Side-chain replacements in a minibinder against (d)CMP kinase

The target was (d)CMP kinase from Gigaspora rosea.

Target sequence: MINIAIDGPTASGKTTVGKLIAENFNYQFIDTENILNEINTIIKNLSEEDYFYSEQQAAKLSKNVELCEKINSFLCEITKEKGFVVVGRDVTFNILPDAEIKIFLSADIDIRALRRARQLKLNNITNDIWLDILNQDSKSFALIEEAKKVSKIIDTTNLTLANIVDMVLTQLTN

Starting binder sequence: SRFAKILRKYSKDRDAIDELMEAMLELYLEENGFDLEDEDYDEELLEELREEFEEEFEDWIDNPNGDEDDQ

Modelled complex:
């Protein structure tokens, strides 16, 4: 058994590809961004009080960093047993630096914006979609560059999910 | 959903779960308007919020993504 780390930007297909790979090998699947969403849901479900303090963004960011470090440390420890597919934005270097397979899924921003519009059931790429993609890419730029340095890059711009999965599976059988 | 299941299945002891809970509690307190660096915060309200959060956290761990999410 091995560990497989998959990083990529928004709408790169990393979650769907990661799930399919994990199912193929009967491995555990972990989406690190979904972990944060689960935690936010728990925190916000306990409190419906509003967000009163814009000045506290730096304090909240510091606490988010500490939370992420706790999550990453736990994931690093349990994945020593192998048999995990972990997807995120910094998995290939912060969480599973020793993963046997490291992949970065990339795609042209036009294609990622189109995929996002389809997810929202829109006929067109709206300005809100463009701004969201650009904003997330900007915030993730340093992580993206680090992940690319240590991973095999698969450009998914013109590939189907089946093509991407076949490419990853081919690496595992070699 | 599945993170709580992973915590239960793969944690070798309770310490890792408790450390995660404490980190989440700090964020929960901030969402409720507490500045933990403010020496004048309401300690009685803090204790009430801590107890409420700990109960919800344990429910999340014991029933991750319960049957309600799978309907």
């Amino acid at each position: 058994m091995i560990n497989i780390a998959i990083d990529g930007p928004t709408a790169s297909g990393k979650t769907t590809v990661g799930k399919l790979i994990a199912e193929n090998f009967n491995y555990q699947f972990i989406d690190t961004e979904n972990i944060l969403n689960e935690i936010n849901t728990i925190i916000k479900n306990l409190s419906e009080e509003d967000y009163f303090y814009s000045e506290q963004q730096a304090a909240k960011l510091s606490k988010n960093v500490e939370l992420c470090e706790k999550i990453n440390s736990f994931l690093c420890e349990i994945t020593k047993e192998k048999g995990f597919v972990v997807v995120g934005r910094d998995v290939t270097f912060n969480i599973l630096p020793d993963a046997e397979i490291k992949i970065f899924l990339s795609a042209d921003i036009d294609i990622r914006a189109l995929r996002r519009a389809r997810q929202l059931k829109l006929n067109n790429i709206t300005n809100d979609i463009w701004l969201d993609i650009l904003n997330q890419d900007s915030k993730s730029f340093a992580l993206i560059e680090e992940a690319k340095k240590v991973s095999k890059i698969i450009d998914t711009t013109n590939l189907t999910l089946a093509n991407i999965v076949d490419m990853v599976l081919t690496q595992l059988t070699n | 959903s599945r993170f709580a299941k992973i915590l239960r299945k793969y944690s070798k002891d309770r310490d890792a779960i408790d450390e995660l809970m404490e980190a989440m509690l700090e964020l929960y307190l901030e969402e409720n308007g507490f500045d933990l660096e403010d020496e004048d915060y309401d300690e009685e309200l803090l204790e009430e919020l801590r107890e409420e959060f700990e109960e919800e956290f344990e429910d999340w761990i014991d029933n991750p993504n319960g049957d309600e999410d799978d309907q």

All structures and outcomes described here came from a predictive model, and real binding may differ.

The first candidate changed glutamate 56 to leucine, in the binder's third helix, and was predicted to bind better than the starting design. Glu56 had rested against target Leu46, whereas Leu56 met target Asn45 in a shifted pose. The backbone of binder Ala4 gained a hydrogen bond to target Glu38, and binder Glu31 formed a salt bridge with target Lys44. The benefit may have come from this repositioning as much as from the leucine itself. This candidate became the parent.

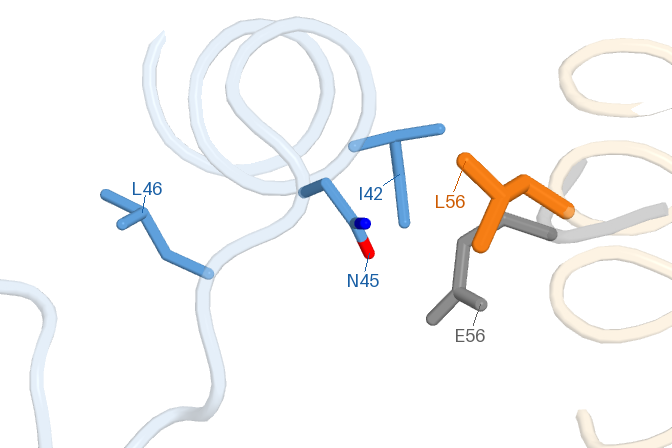
Glutamate 56 to leucine beside target Ile42, Asn45 and Leu46, with the old side chain gray, the new one orange and target residues blue. Here and below, any dashes link polar atoms that lie close in one sampled model; the text counts only contacts that most of the models share.

Replacing tyrosine 10 with isoleucine and methionine 24 with leucine had a strongly negative predicted effect. In the parent, Tyr10 of the first helix lay against target Ile78 and Phe84, and Met24 of the second against target Ile39, Ile42 and Ile43. The candidate could not be placed reliably. Shorter, branched side chains may have failed to reach these hydrophobic surfaces, although neither replacement was tested alone.

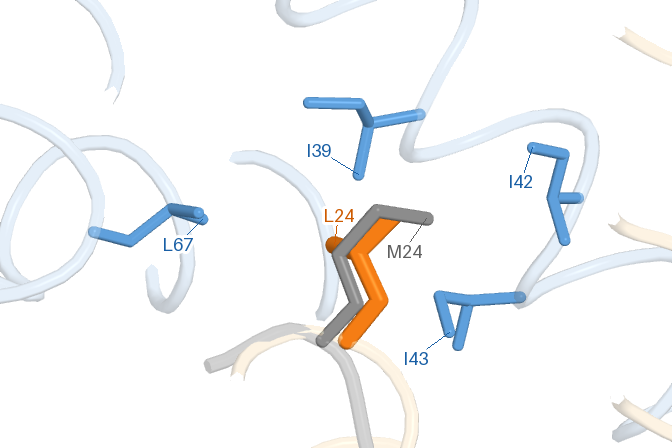
Methionine 24 to leucine, with target Ile39, Ile42, Ile43 and Leu67.

With phenylalanine 3 changed to tyrosine and glutamate 31 to isoleucine, the binder was much less likely to bind, by the model. No dependable pose emerged. Phe3 had nestled among target Ile35, Ile39 and Phe74, where a hydroxyl group might be costly to bury, and isoleucine could not reproduce the salt bridge from Glu31 to target Lys44.

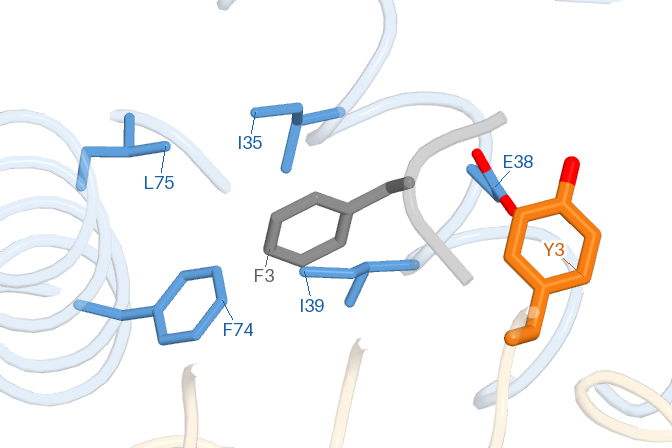
Phenylalanine 3 to tyrosine, laid onto the parent's pose, with target Ile35, Glu38, Ile39, Phe74 and Leu75.

Arginine 2 to valine came out far behind in the prediction. Arg2 had only grazed target Phe29 and Glu38. Val2 bonded to Glu38 through its backbone, but binder Ala4 lost its own bond to that residue, and binder Glu31 moved from target Lys44 toward Lys60. These rearrangements did not clearly account for so large a loss.

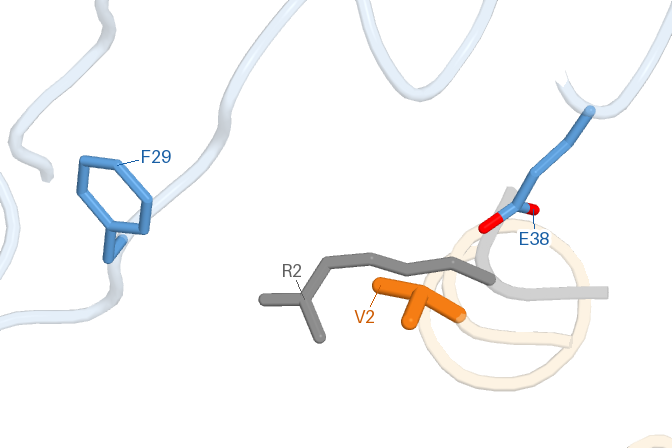
Arginine 2 to valine, with target Phe29 and Glu38.

The next candidate combined phenylalanine 3 to isoleucine, glutamate 19 to arginine and glutamate 31 to methionine, and was predicted to bind far worse. Its position on the target was uncertain. It gave up the aromatic ring at position 3 and the salt bridges to target Lys70 and Lys44, while putting a positive charge where Glu19 had faced Lys70. Any of these could have contributed.

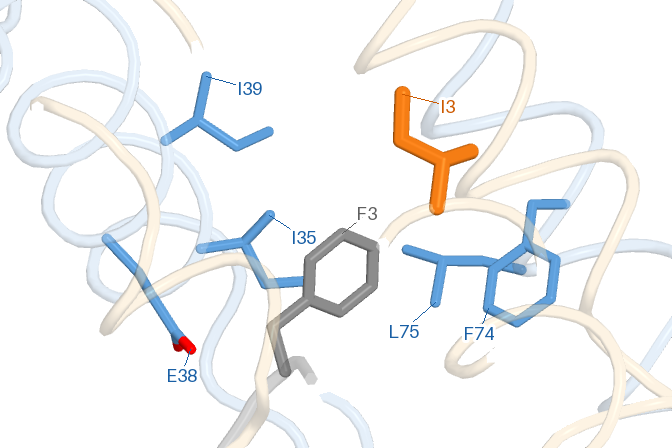
Phenylalanine 3 to isoleucine, laid onto the parent's pose, with target Ile35, Glu38, Ile39, Phe74 and Leu75.

Phenylalanine 3 to tyrosine, now paired with alanine 4 to leucine, was predicted to destabilize the complex severely. Again the model found no reliable pose. Both original residues had hydrogen-bonded to target Glu38 through their backbones, a close approach that larger side chains might obstruct.

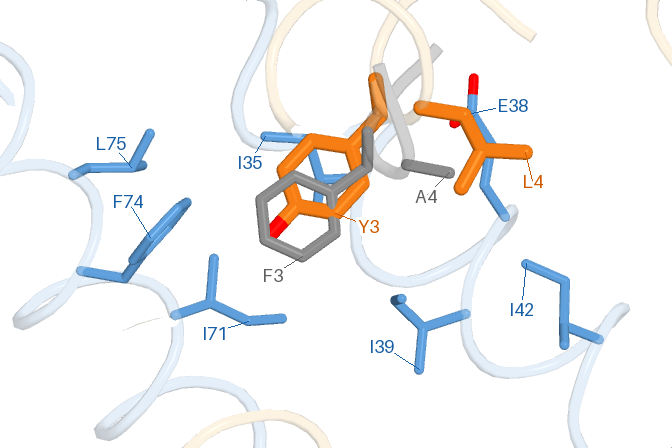
Phenylalanine 3 to tyrosine and alanine 4 to leucine, with target Ile35, Glu38, Ile39, Phe74 and neighbouring residues.

Changing isoleucine 6 to methionine left predicted binding essentially unchanged. Both side chains touched target Ile30 and Phe74, suggesting some freedom in hydrophobic shape here, though binder Tyr10 lost contact with target Phe84. The parent was retained.

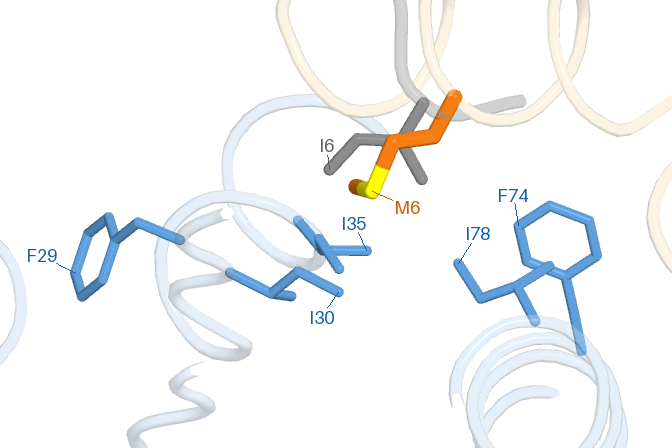
Isoleucine 6 to methionine, with target Phe29, Ile30, Ile35, Phe74 and Ile78.

A candidate carrying arginine 2 to glutamine, alanine 23 to isoleucine and leucine 45 to glutamate came out ahead in the prediction. Gln2 hydrogen-bonded to the backbone of target Phe29 and, through its own backbone, to target Glu38. In the second helix, Ala23 had reached only target Leu67, while the larger Ile23 also lay along Glu66 and Lys70. Binder position 45 had no consistent contact before or after. Gln2 and Ile23 were thus the likelier contributors, but their effects could not be separated. All three replacements passed into the new parent.

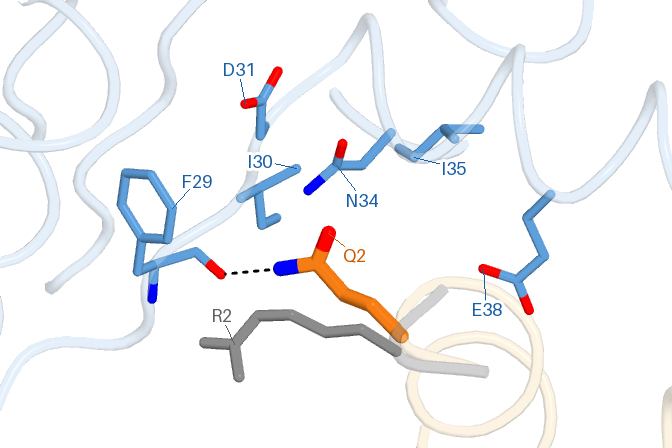
Arginine 2 to glutamine, with target Phe29, Ile30, Asp31, Asn34, Ile35 and Glu38.

For glutamate 19 to isoleucine, the predicted effect was strongly negative. Ile19 touched target Lys70, Ser73 and Phe74 but could not keep the salt bridge to Lys70. The pose moved, and binder Gln2 and Phe3 lost their hydrogen bonds. The charge pair may therefore have helped to hold the whole binder in register.

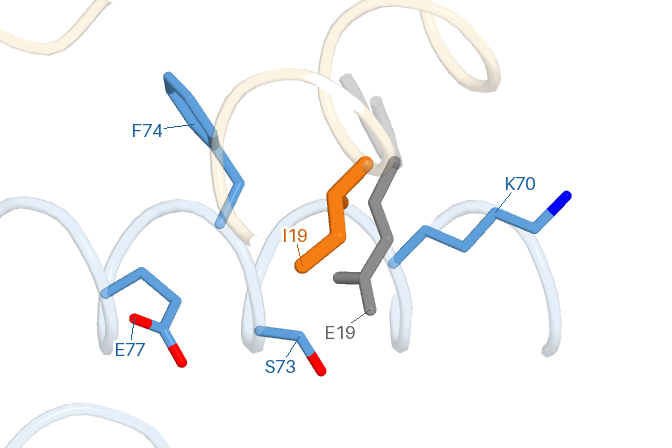
Glutamate 19 to isoleucine, the parent laid onto the new pose, with target Lys70, Ser73, Phe74 and Glu77.

Alanine 4 to histidine together with leucine 7 to methionine made the binder less likely to bind, by the model. His4 kept the backbone bond to target Glu38 and added one from its side chain, and Met7 stayed on target Phe74. However, binder Gln2 lost its bond to target Phe29, and binder Phe3 left target Ile39. A new hydrogen bond apparently did not make up for disturbing its neighbours.

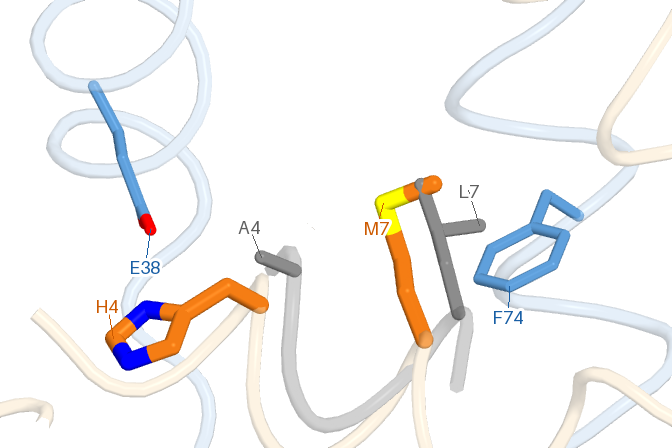
Alanine 4 to histidine and leucine 7 to methionine, with target Glu38 and Phe74.

When alanine 4 alone was changed to glutamate, the candidate was predicted to bind much worse. Glu4 hardly reached target Glu38, losing the backbone bond, and the bond from binder Gln2 to target Phe29 also disappeared. Repulsion between the glutamates was a plausible cause, though the histidine and leucine candidates suggested that size might matter too.

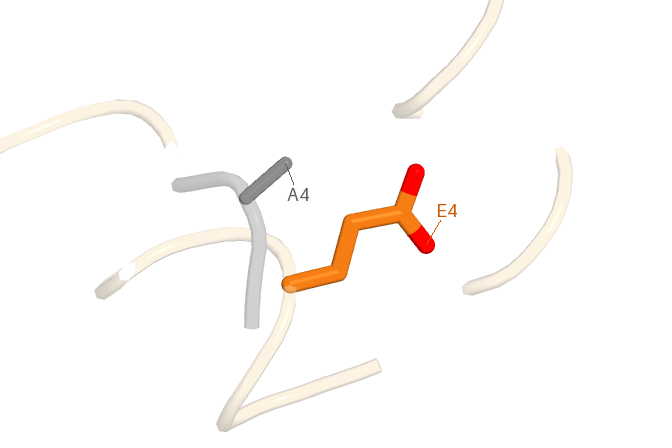
Alanine 4 to glutamate, the parent laid onto the new pose, with no target residue near enough to be drawn.

Methionine 24 to isoleucine, glutamate 31 to aspartate and phenylalanine 53 to histidine together fell far behind the parent in the prediction. Asp31 formed a salt bridge with target Lys44, but Ile24 no longer reached target Ile42, and His53 only brushed it where Phe53 had made firm contact. Binder Phe3 and Trp60 also withdrew from target Ile39. Poorer coverage of these isoleucines seemed the most likely explanation.

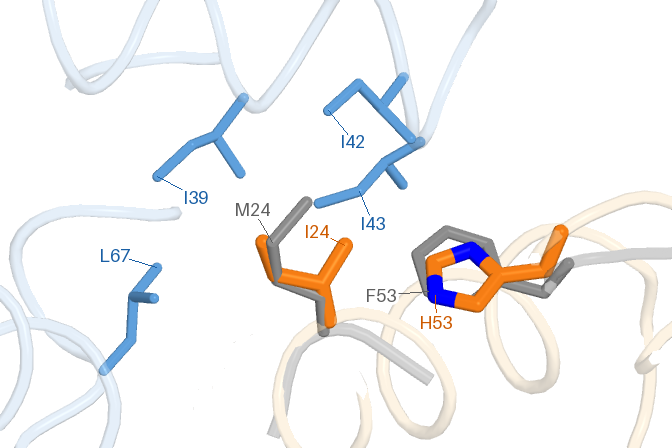
Methionine 24 to isoleucine and phenylalanine 53 to histidine, with target Ile39, Ile42, Ile43 and Leu67.

Phenylalanine 3 to arginine with alanine 4 to leucine was predicted to destabilize the complex greatly. The pose changed, neither new residue held a lasting contact, and binder Gln2 lost its hydrogen bonds. A charged side chain was presumably ill suited to the hydrophobic site Phe3 had filled, although Leu4 may have shared responsibility.

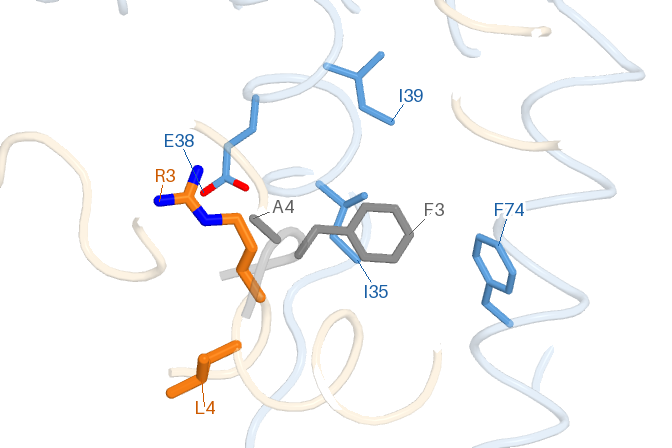
Phenylalanine 3 to arginine and alanine 4 to leucine, with target Ile35, Glu38, Ile39 and Phe74.

Replacing isoleucine 6 with leucine and serine 11 with isoleucine had a positive predicted effect. Leu6 preserved the contacts with target Ile30 and Ile78. Ser11, in the loop after the first helix, had made no stable contact, whereas Ile11 settled against target Phe74, Glu77 and Ile78. Binder Tyr10 also gained a hydrogen bond to target Gln28. The extended hydrophobic contact probably helped, though it was not tested separately. This candidate became the parent.

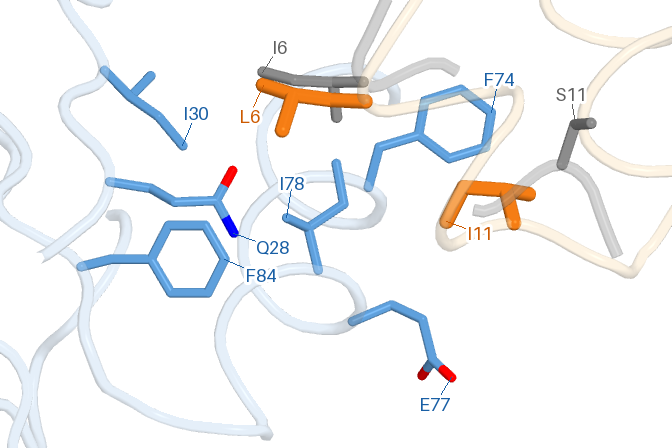
Isoleucine 6 to leucine and serine 11 to isoleucine, with target Gln28, Ile30, Phe74, Glu77, Ile78 and Phe84.

A candidate with phenylalanine 3 to glutamine and isoleucine 17 to methionine was far less likely to bind, by the model. Met17, like Ile17, touched target Phe74. Gln3, however, abandoned target Ile35, Ile39, Ile71 and Phe74 for Ile30 and Asp31, and the backbone bonds from binder positions 2 to 4 to target Glu38 were lost. This pointed to the polar replacement as the more probable cause.

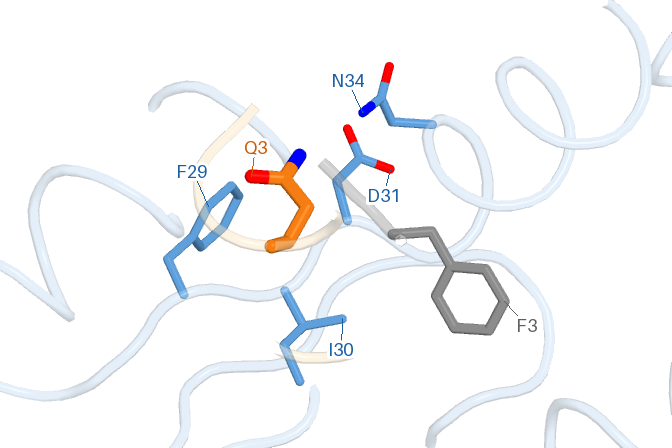
Phenylalanine 3 to glutamine, the parent laid onto the new pose, with target Phe29, Ile30, Asp31 and Asn34.

The best design was therefore the parent carrying Gln2, Leu6, Ile11, Ile23, Glu45 and Leu56. It was predicted to bind far better than the starting design, and its interface was modelled with confidence.

Final binder sequence: SQFAKLLRKYIKDRDAIDELMEIMLELYLEENGFDLEDEDYDEEELEELREEFEELFEDWIDNPNGDEDDQ

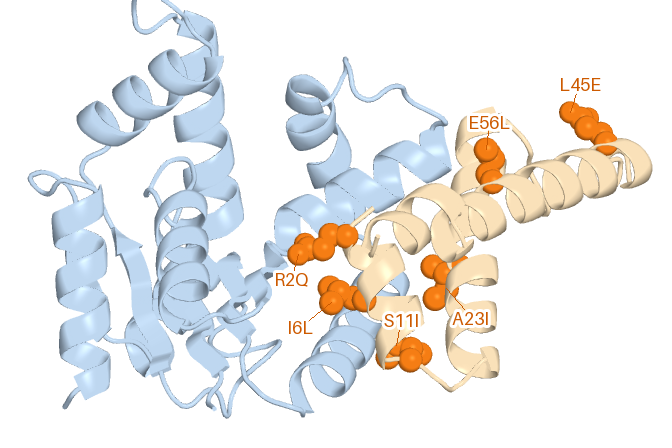
The final complex, with the target pale blue, the binder pale orange and side chains that differ from the start as orange spheres.

Overall, the predictions favored broad hydrophobic coverage of the target. Binder Phe3 filled the site formed by target Ile35, Ile39, Ile71 and Phe74, while Leu6, Leu7, Tyr10, Ile11 and Leu20 covered the surface around target Phe74 and Ile78. Binder Ile23 extended this coverage to target Leu67, and Met24, Phe53 and Trp60 met the target's Ile39, Ile42 and Ile43 patch, with Leu56 nearby on Asn45. The favored polar features were glutamine at binder position 2, a small alanine at 4 that let the backbone approach target Glu38, and glutamate at 19 opposite target Lys70.

The predictions most directly disfavored valine at binder position 2, glutamate at 4 and isoleucine at 19. Every candidate that replaced Phe3 or Met24, or enlarged Ala4, was also predicted to bind worse, although nearly all carried other replacements. Position 6, by contrast, accommodated several aliphatic or similarly hydrophobic side chains.